# Fitting a nanobody to the helical face of an HPr domain

A helical surface rich in alanine and threonine gives a binder little to hold. Its short side chains offer only small patches of nonpolar surface, so a partner has to fit closely and make use of the aromatic, charged and backbone groups around them. That is the problem posed by this site on an HPr domain-containing protein from Paraburkholderia. All structures and binding effects here are computed predictions and should not be taken as experimental findings.

Target sequence: MVDALIRVTARWGVDETVAAEFAATAATFASDVICTANGRHVNGKDAMSVMSLRARRDTPVRILVAGPDERDALHALSAILSASKCGALQYMQPRPRCTPAIAER

Starting nanobody (VHH, 112 residues): EVQLVESGGGLVQAGGSLRLSCVASGIDANLDHMAWYRQPPGNERDWVATIHKDKTGYADSVKGRFTVSRDNAKNTLYLQMNSLEPEDTATYYCWDVFREIWGQGTLVTVSS

This is the structural model for those sequences.
Amino acid sequence: MVDALIRVTARWGVDETVAAEFAATAATFASDVICTANGRHVNGKDAMSVMSLRARRDTPVRILVAGPDERDALHALSAILSASKCGALQYMQPRPRCTPAIAER
Amino acid sequence: EVQLVESGGGLVQAGGSLRLSCVASGIDANLDHMAWYRQPPGNERDWVATIHKDKTGYADSVKGRFTVSRDNAKNTLYLQMNSLEPEDTATYYCWDVFREIWGQGTLVTVSS
Repeated sequence: MVDALIRVTARWGVDETVAAEFAATAATFASDVICTANGRHVNGKDAMSVMSLRARRDTPVRILVAGPDERDALHALSAILSASKCGALQYMQPRPRCTPAIAER
Repeated sequence: EVQLVESGGGLVQAGGSLRLSCVASGIDANLDHMAWYRQPPGNERDWVATIHKDKTGYADSVKGRFTVSRDNAKNTLYLQMNSLEPEDTATYYCWDVFREIWGQGTLVTVSS
């Protein structure tokens, strides 16, 4: 069993799109995934449940993973929440939504 | 060091199809866990599809129209895009999930 506390850096928090990506990614792993934020504990493989966390930008989300691929799953799911995929800035308007001060594990 | 290069973008009419490629190069390059994103003009990147081993996931807006796949022998990730709509106009990026690296993107323009 492994866990991490990740601060959400996505501009709109864990919205419908981020929740769908998170749940779809979690479903590709054999391990069980529990997400905790805002006093809620949800199945990380269910997009509607993940969205119900109501996690906003900078909300700390705990990802708890247990199973045979738990370390790889935790790494992939942490990357989704940490906004490292905010993209190449050469095409985007400047915005302070991908802060390097938010530590992952 | 791994690099990702997208290609296959271009101008296509609505209802048309395109197949995008993402070639991974480098000593330890592999495509075990990859994703496609797109950035519409003036907007942020949106998730499109994920592939990990033999499992895939898609955003609702592309489900049924887009198919992600890969050829490990060629170190190439593909995105087959069918029934294209003007709203699919964007720069498309591949992303290596575990290495957390982006490609440089390929532009897809869908005209009505």

Numbering runs sequentially along each chain, without an antibody scheme. At the start, the binder's framework residues Y37 and W47 cover target A20, E21 and A24. Binder H33 in CDR1, with H52 and K55 in CDR2, gathers around target T28 and F29, while CDR3 lies against the helix bearing target H75 and A76. Each variant is made from the best design so far, the template, and compared with it.

## H52T and E100R

Predicted binding strength for the H52T and E100R variant seems far lower than for the template. Binder H52 hydrogen-bonds to the backbone of target T28 and rests against T28 and F29, while E100 in CDR3 hydrogen-bonds to target H75. Threonine shortens the first side chain and arginine reverses the charge of the second. The variant cannot be placed reliably, and either could be responsible.

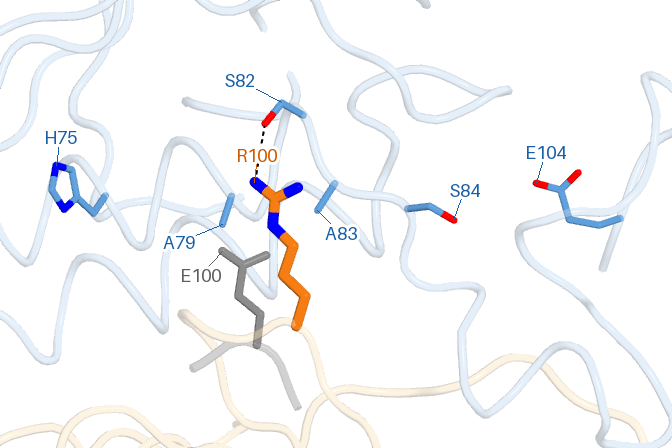
E100R near target H75 and A79, with the old side chain gray, the new one orange and target residues blue. Only one of the repeated predictions is pictured each time, with dashes for its possible hydrogen bonds; a bond that most other predictions lack is treated as absent in the text.

## K55R and E100Y

Under K55R and E100Y, modelled affinity goes down sharply. Binder K55 lies against target T28, and arginine keeps its charge but broadens its tip. Tyrosine puts a large ring where the E100 carboxylate meets target H75. No dependable complex emerges to show which is at fault, and neither is kept.

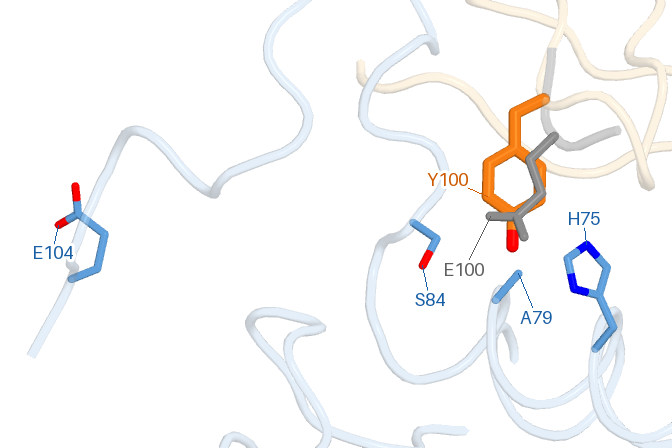
E100Y beside target H75, A79 and S84.

## H52M, G57F and V97L

H52M, G57F and V97L are predicted to make a much looser binder. Methionine cannot reproduce the histidine's hydrogen bond to target T28. The other replacements add bulk opposite alanines: G57 in CDR2 grazes target A24, and V97 in CDR3 sits on target A76. Crowding is plausible, though the new binding geometry is unresolved.

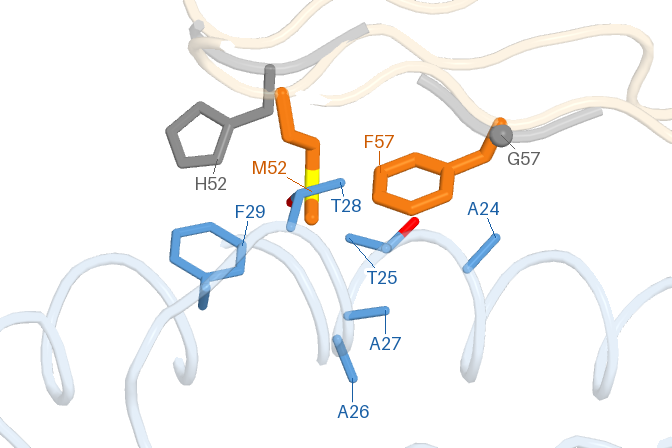
H52M and G57F laid onto the template's pose, near target A24, T28 and F29.

## K55Y and W95H

For K55Y with W95H, the affinity prediction is a steep decline from the template. A rigid ring replaces the flexible lysine on target T28, and a smaller, more polar ring replaces the CDR3 tryptophan against target K85. Without a trustworthy pose, contacts cannot apportion the loss.

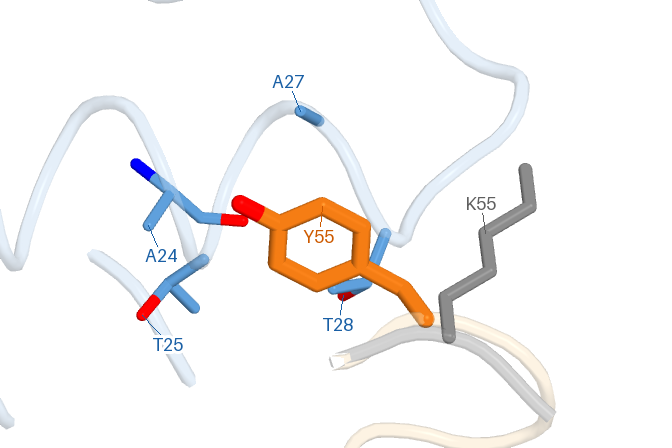
K55Y superimposed on the template's pose, by target A27 and T28.

## K55Y and F98L

Computed binding for the K55Y and F98L variant seems far weaker than for the template. Binder F98 in CDR3 touches target F29, D72 and H75, and its backbone hydrogen-bonds to H75. Leucine removes that aromatic ring, and the model finds no settled arrangement. K55Y has now appeared in two losses, which makes it suspect without isolating it.

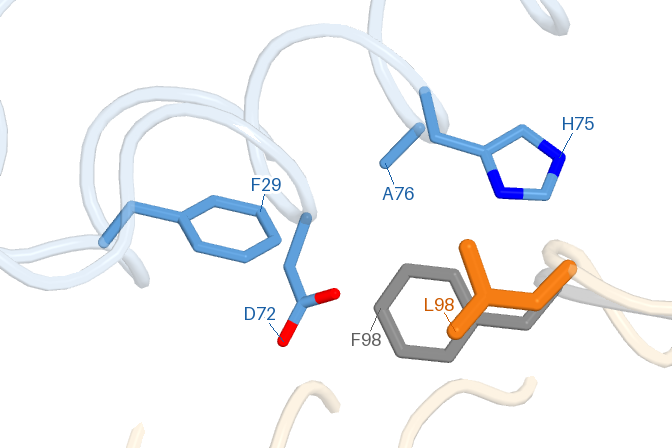
F98L overlaid on the template's pose, among target F29, D72 and H75.

## T50S and F98Y

Under T50S and F98Y, expected affinity falls a long way. Both are small changes: binder T50 in CDR2, which brushes target T25, loses a methyl, and the ring at 98 gains a hydroxyl. That hydroxyl might be awkward to bury, but the complex is too uncertain to tell. The starting design is still the template.

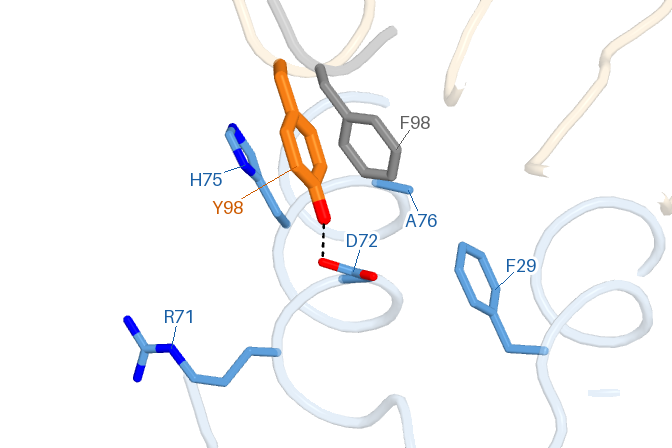
F98Y with target F29, R71, D72 and H75.

## F98V

F98V is predicted to make the nanobody a tighter binder than the template. Valine gives up the phenylalanine's packing against target F29, D72 and H75 and the backbone hydrogen bond, leaving only a light touch on H75. Lost contacts do not explain a gain. The binder does shift, however, so a smaller side chain may let the rest of the interface seat better. F98V is carried forward.

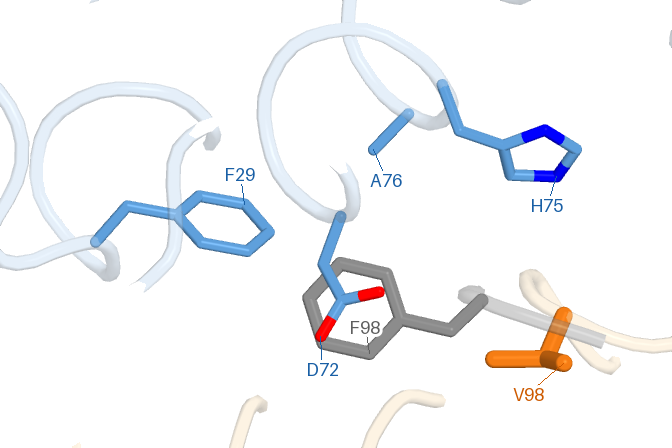
F98V facing target F29, D72, H75 and A76.

## H52Q and V97D

For H52Q with V97D, computed affinity shows a large decline from the new template. There, binder H52 hydrogen-bonds to both the backbone and side chain of target T28. Glutamine is polar but lacks the ring, and aspartate brings a charge to the methyl of target A76, where shedding water would probably be costly. No reliable pose is available to check either idea.

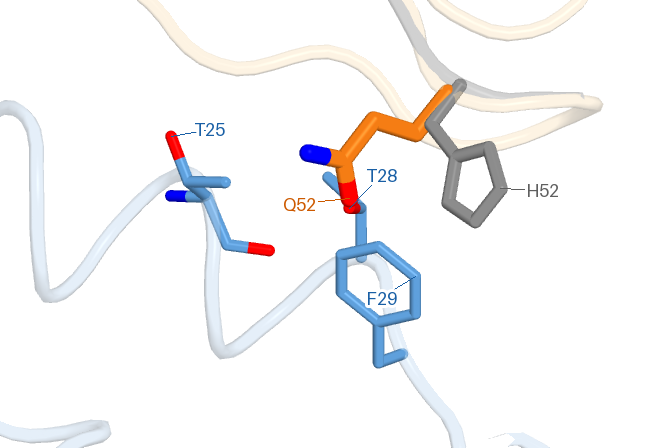
H52Q laid onto the template's pose, near target T25, T28 and F29.

## G57L

Predicted binding strength for the G57L variant seems far lower than for the template. Binder G57 only skims target A24, and leucine alone is enough to leave the complex undefined. The likely reading is that there is too little room against this helix, although CDR2 may also need a backbone shape that leucine disfavors.

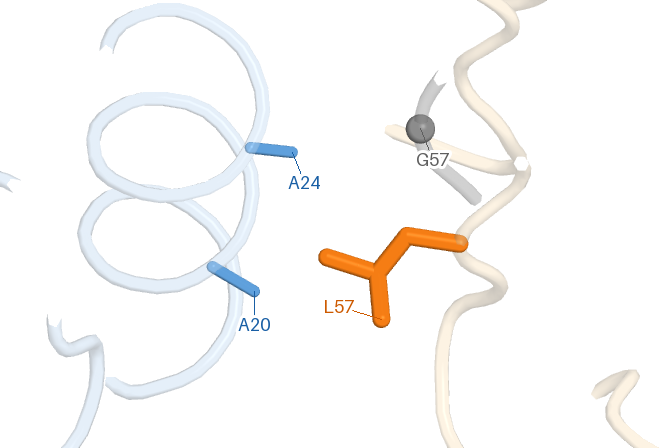
G57L opposite target A20 and A24.

## V98I, E100P and I101T

Under V98I, E100P and I101T, modelled affinity drops heavily. Binder V98 and E100 both meet target H75, whereas I101 has no consistent partner. Proline removes the hydrogen-bonding carboxylate and constrains the backbone, so it could distort CDR3, but three replacements and no credible pose leave the cause open.

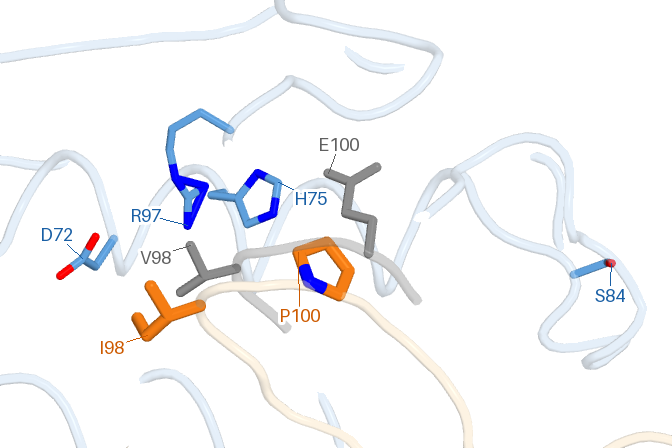
E100P and V98I near target D72 and H75.

## H52R, V97I and E100Q

H52R, V97I and E100Q are expected to make a much looser binder. In a shifted pose, binder R52 keeps the backbone hydrogen bond and packing at target T28, but loses the side-chain bond and the contact with F29. Binder I97 still sits on target A76, while Q100 merely brushes H75 and A79, without the glutamate's hydrogen bond. Both loops seem less well seated, and the template stays.

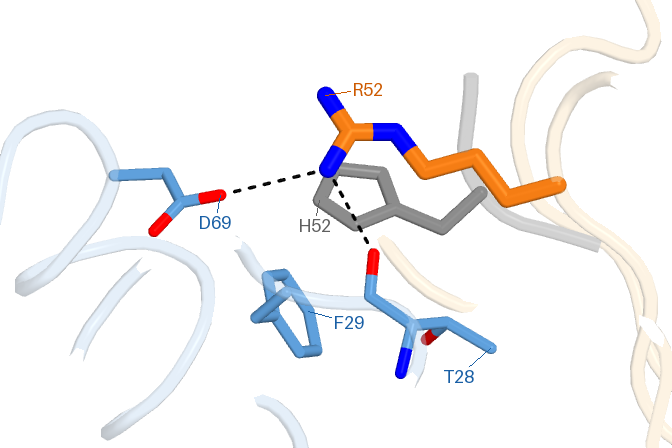
H52R with target T28, F29 and D69.

## V97M and V98T

For V97M with V98T, the prediction is a large fall in affinity. Binder M97 rests on target A76 and T98 grazes H75, much as the valines do, so these contacts do not explain the loss. The pose moves, perhaps to accommodate the longer methionine.

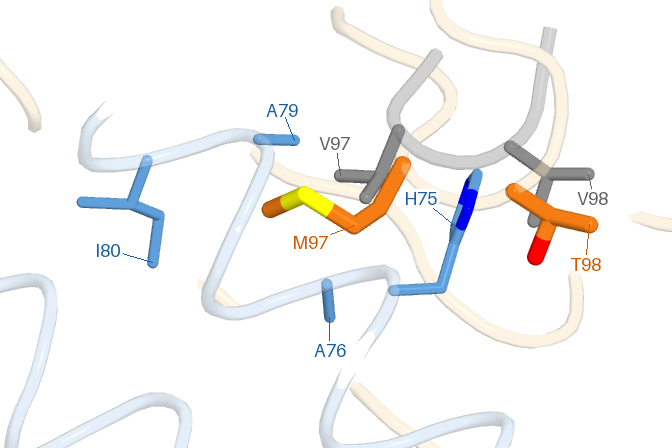
V97M and V98T along target H75, A76 and A79.

## K55T and E100Y

Computed binding for the K55T and E100Y variant seems far weaker than for the template. Locally it looks attractive: binder T55 still meets target T28, and Y100 lies against H75, hydrogen-bonding to its side chain and backbone. As the pose shifts, binder H33 also gains target T28, and W102 gains A88. But binder H52 loses target F29 and its bond to the T28 side chain, and V97 leaves A76. Those contacts may be worth more than the ones gained.

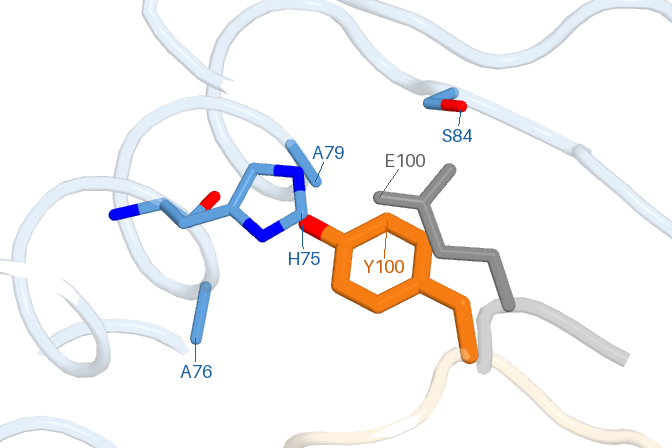
E100Y against target H75, A76 and A79.

## H52R, G57A and E100Q

Under H52R, G57A and E100Q, predicted affinity goes up. The pose shifts, and binder R52 forms a salt bridge with target D69. It lacks the histidine's bond to the T28 side chain but keeps the backbone bond and the packing on T28 and F29. The new methyl of binder A57 settles on target A24, Q100 both touches and hydrogen-bonds to target H75, and framework R45 picks up target L89.

H52R and E100Q fared badly on the same template alongside V97I, so the difference lies in adding alanine at 57, keeping valine at 97, or both. All three replacements enter the template.

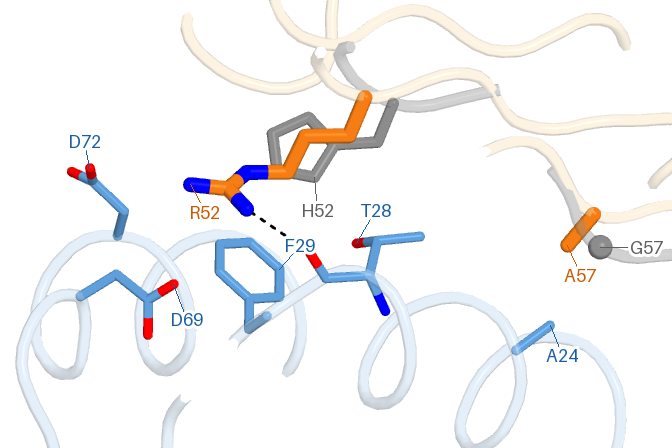
H52R and G57A with target A24, T28, F29 and D69.

## A57L and V98Y

A57L and V98Y are modelled as making a much looser binder. Leucine replaces the methyl fitted against target A24, and tyrosine restores a ring at 98, whose backbone hydrogen-bonds to target H75 in this template. The variant has no convincing placement, consistent with the earlier single replacements that favored smaller side chains at both positions.

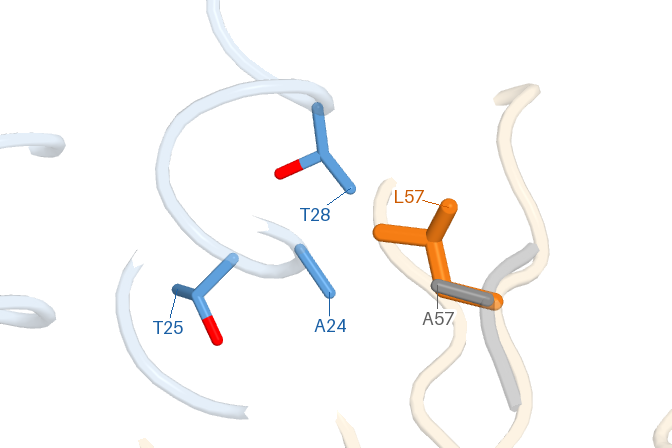
A57L overlaid on the template's pose, by target A24, T25 and T28.

## H33P, R52Y and K55E

For H33P, R52Y and K55E together, expected affinity declines steeply. All three binder positions surround target T28 and F29. Proline removes the imidazole that touches F29, tyrosine cannot form the salt bridge to target D69, and glutamate reverses the charge at 55. Any of these could account for the failure to find a clear binding mode.

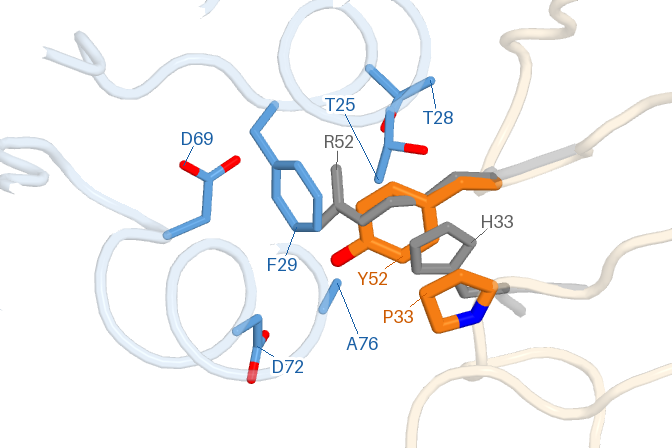
R52Y and H33P laid onto the template's pose, near target T28, F29 and D69.

## T50V, R52F and K55Q

Modelled binding strength for the T50V, R52F and K55Q variant seems far below the template's. Valine removes a hydroxyl near target T25, glutamine removes a charge beside T28, and phenylalanine can supply neither the arginine's hydrogen bond nor its salt bridge. Losing R52 is a reasonable explanation, though it is not isolated and the pose is uncertain.

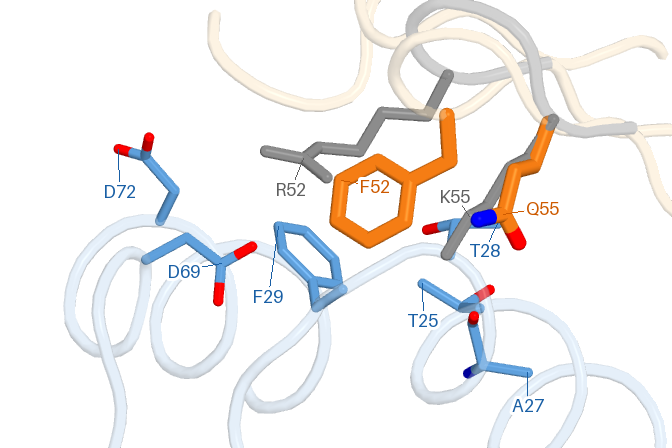
R52F and K55Q superimposed on the template's pose, by target T28, F29 and D69.

## R52K

Under R52K, computed affinity goes down sharply, and the binder no longer has a well-defined position. Lysine preserves the positive charge, so charge alone appears insufficient. Arginine's longer reach and flat guanidinium probably let one residue engage target D69, the T28 backbone and F29 together. R52 stays.

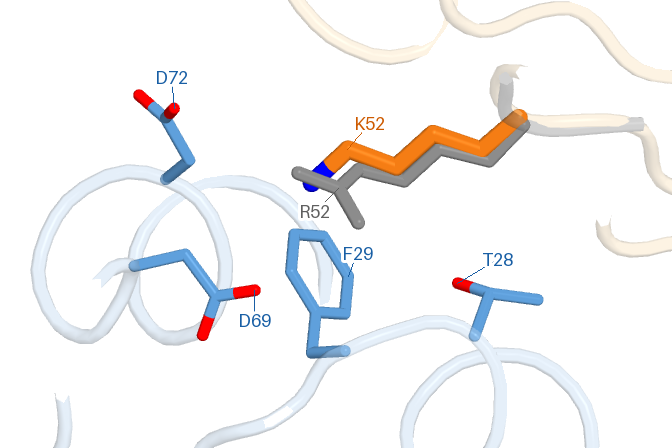
R52K overlaid on the template's pose, among target T28, F29, D69 and D72.

## W95H and V98T

W95H and V98T are predicted to make a tighter binder than the template. Neither tryptophan nor histidine at binder position 95 has a persistent target contact here, and T98 keeps the valine's backbone hydrogen bond to target H75. Binder R45 actually loses target L89, and Q100 loses H75, so the contacts do not explain the gain. More polar side chains may suit the exposure or shape of CDR3, but each replacement has also appeared in a losing pair, and neither earns the credit alone. Both are kept.

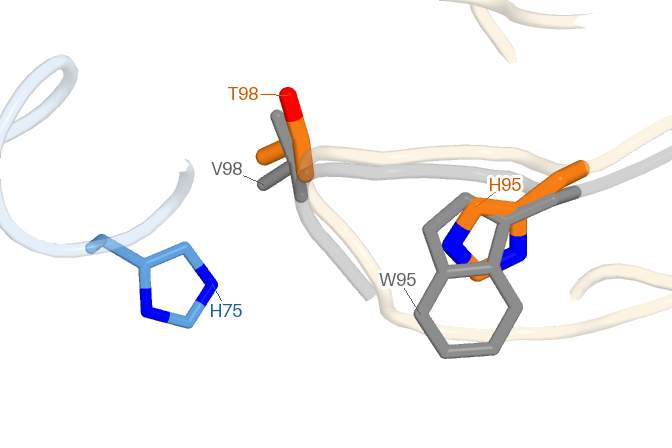
V98T and W95H with target H75.

## The resulting design and what the target wants

This last variant is the best overall, with far stronger predicted binding than the start, from which it differs by H52R, G57A, W95H, F98T and E100Q.

Final sequence: EVQLVESGGGLVQAGGSLRLSCVASGIDANLDHMAWYRQPPGNERDWVATIRKDKTAYADSVKGRFTVSRDNAKNTLYLQMNSLEPEDTATYYCHDVTRQIWGQGTLVTVSS

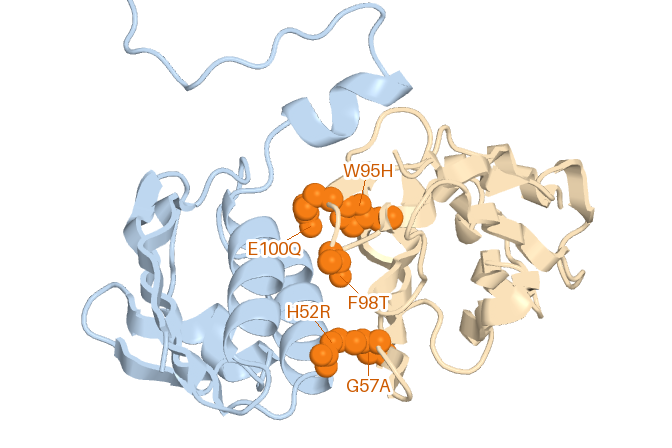
The whole final complex, with the target pale blue, the binder pale orange and side chains that differ from the start as orange spheres.

The predictions favor arginine at binder position 52, spanning target T28, F29 and D69 and flanked by binder H33 on F29 and K55 on T28. The framework supplies much of the remaining interface, although these positions were never varied: Y37 hydrogen-bonds to target E21, W47 covers A20, E21 and A24, E44 pairs with R11, and W102 bonds to the backbone of G87.

Against the helices, the predictions favor compact side chains: alanine at 57 on target A24, valine at 97 on A76, and threonine or valine at 98, where the backbone makes the bond to H75. Binder H95 and Q100 belong to the best design but have no steady target contact in it, and their separate value is unknown.

The clearest things to avoid are leucine at 57, a return to phenylalanine at 98, and giving up R52, even for lysine. Larger or charged residues at 97 and replacements of K55 also fare poorly, though only combinations test them. In these models, extra contacts do not guarantee a gain, and the site is best served by small side chains along the helices and one long arginine reaching to the adjoining loop.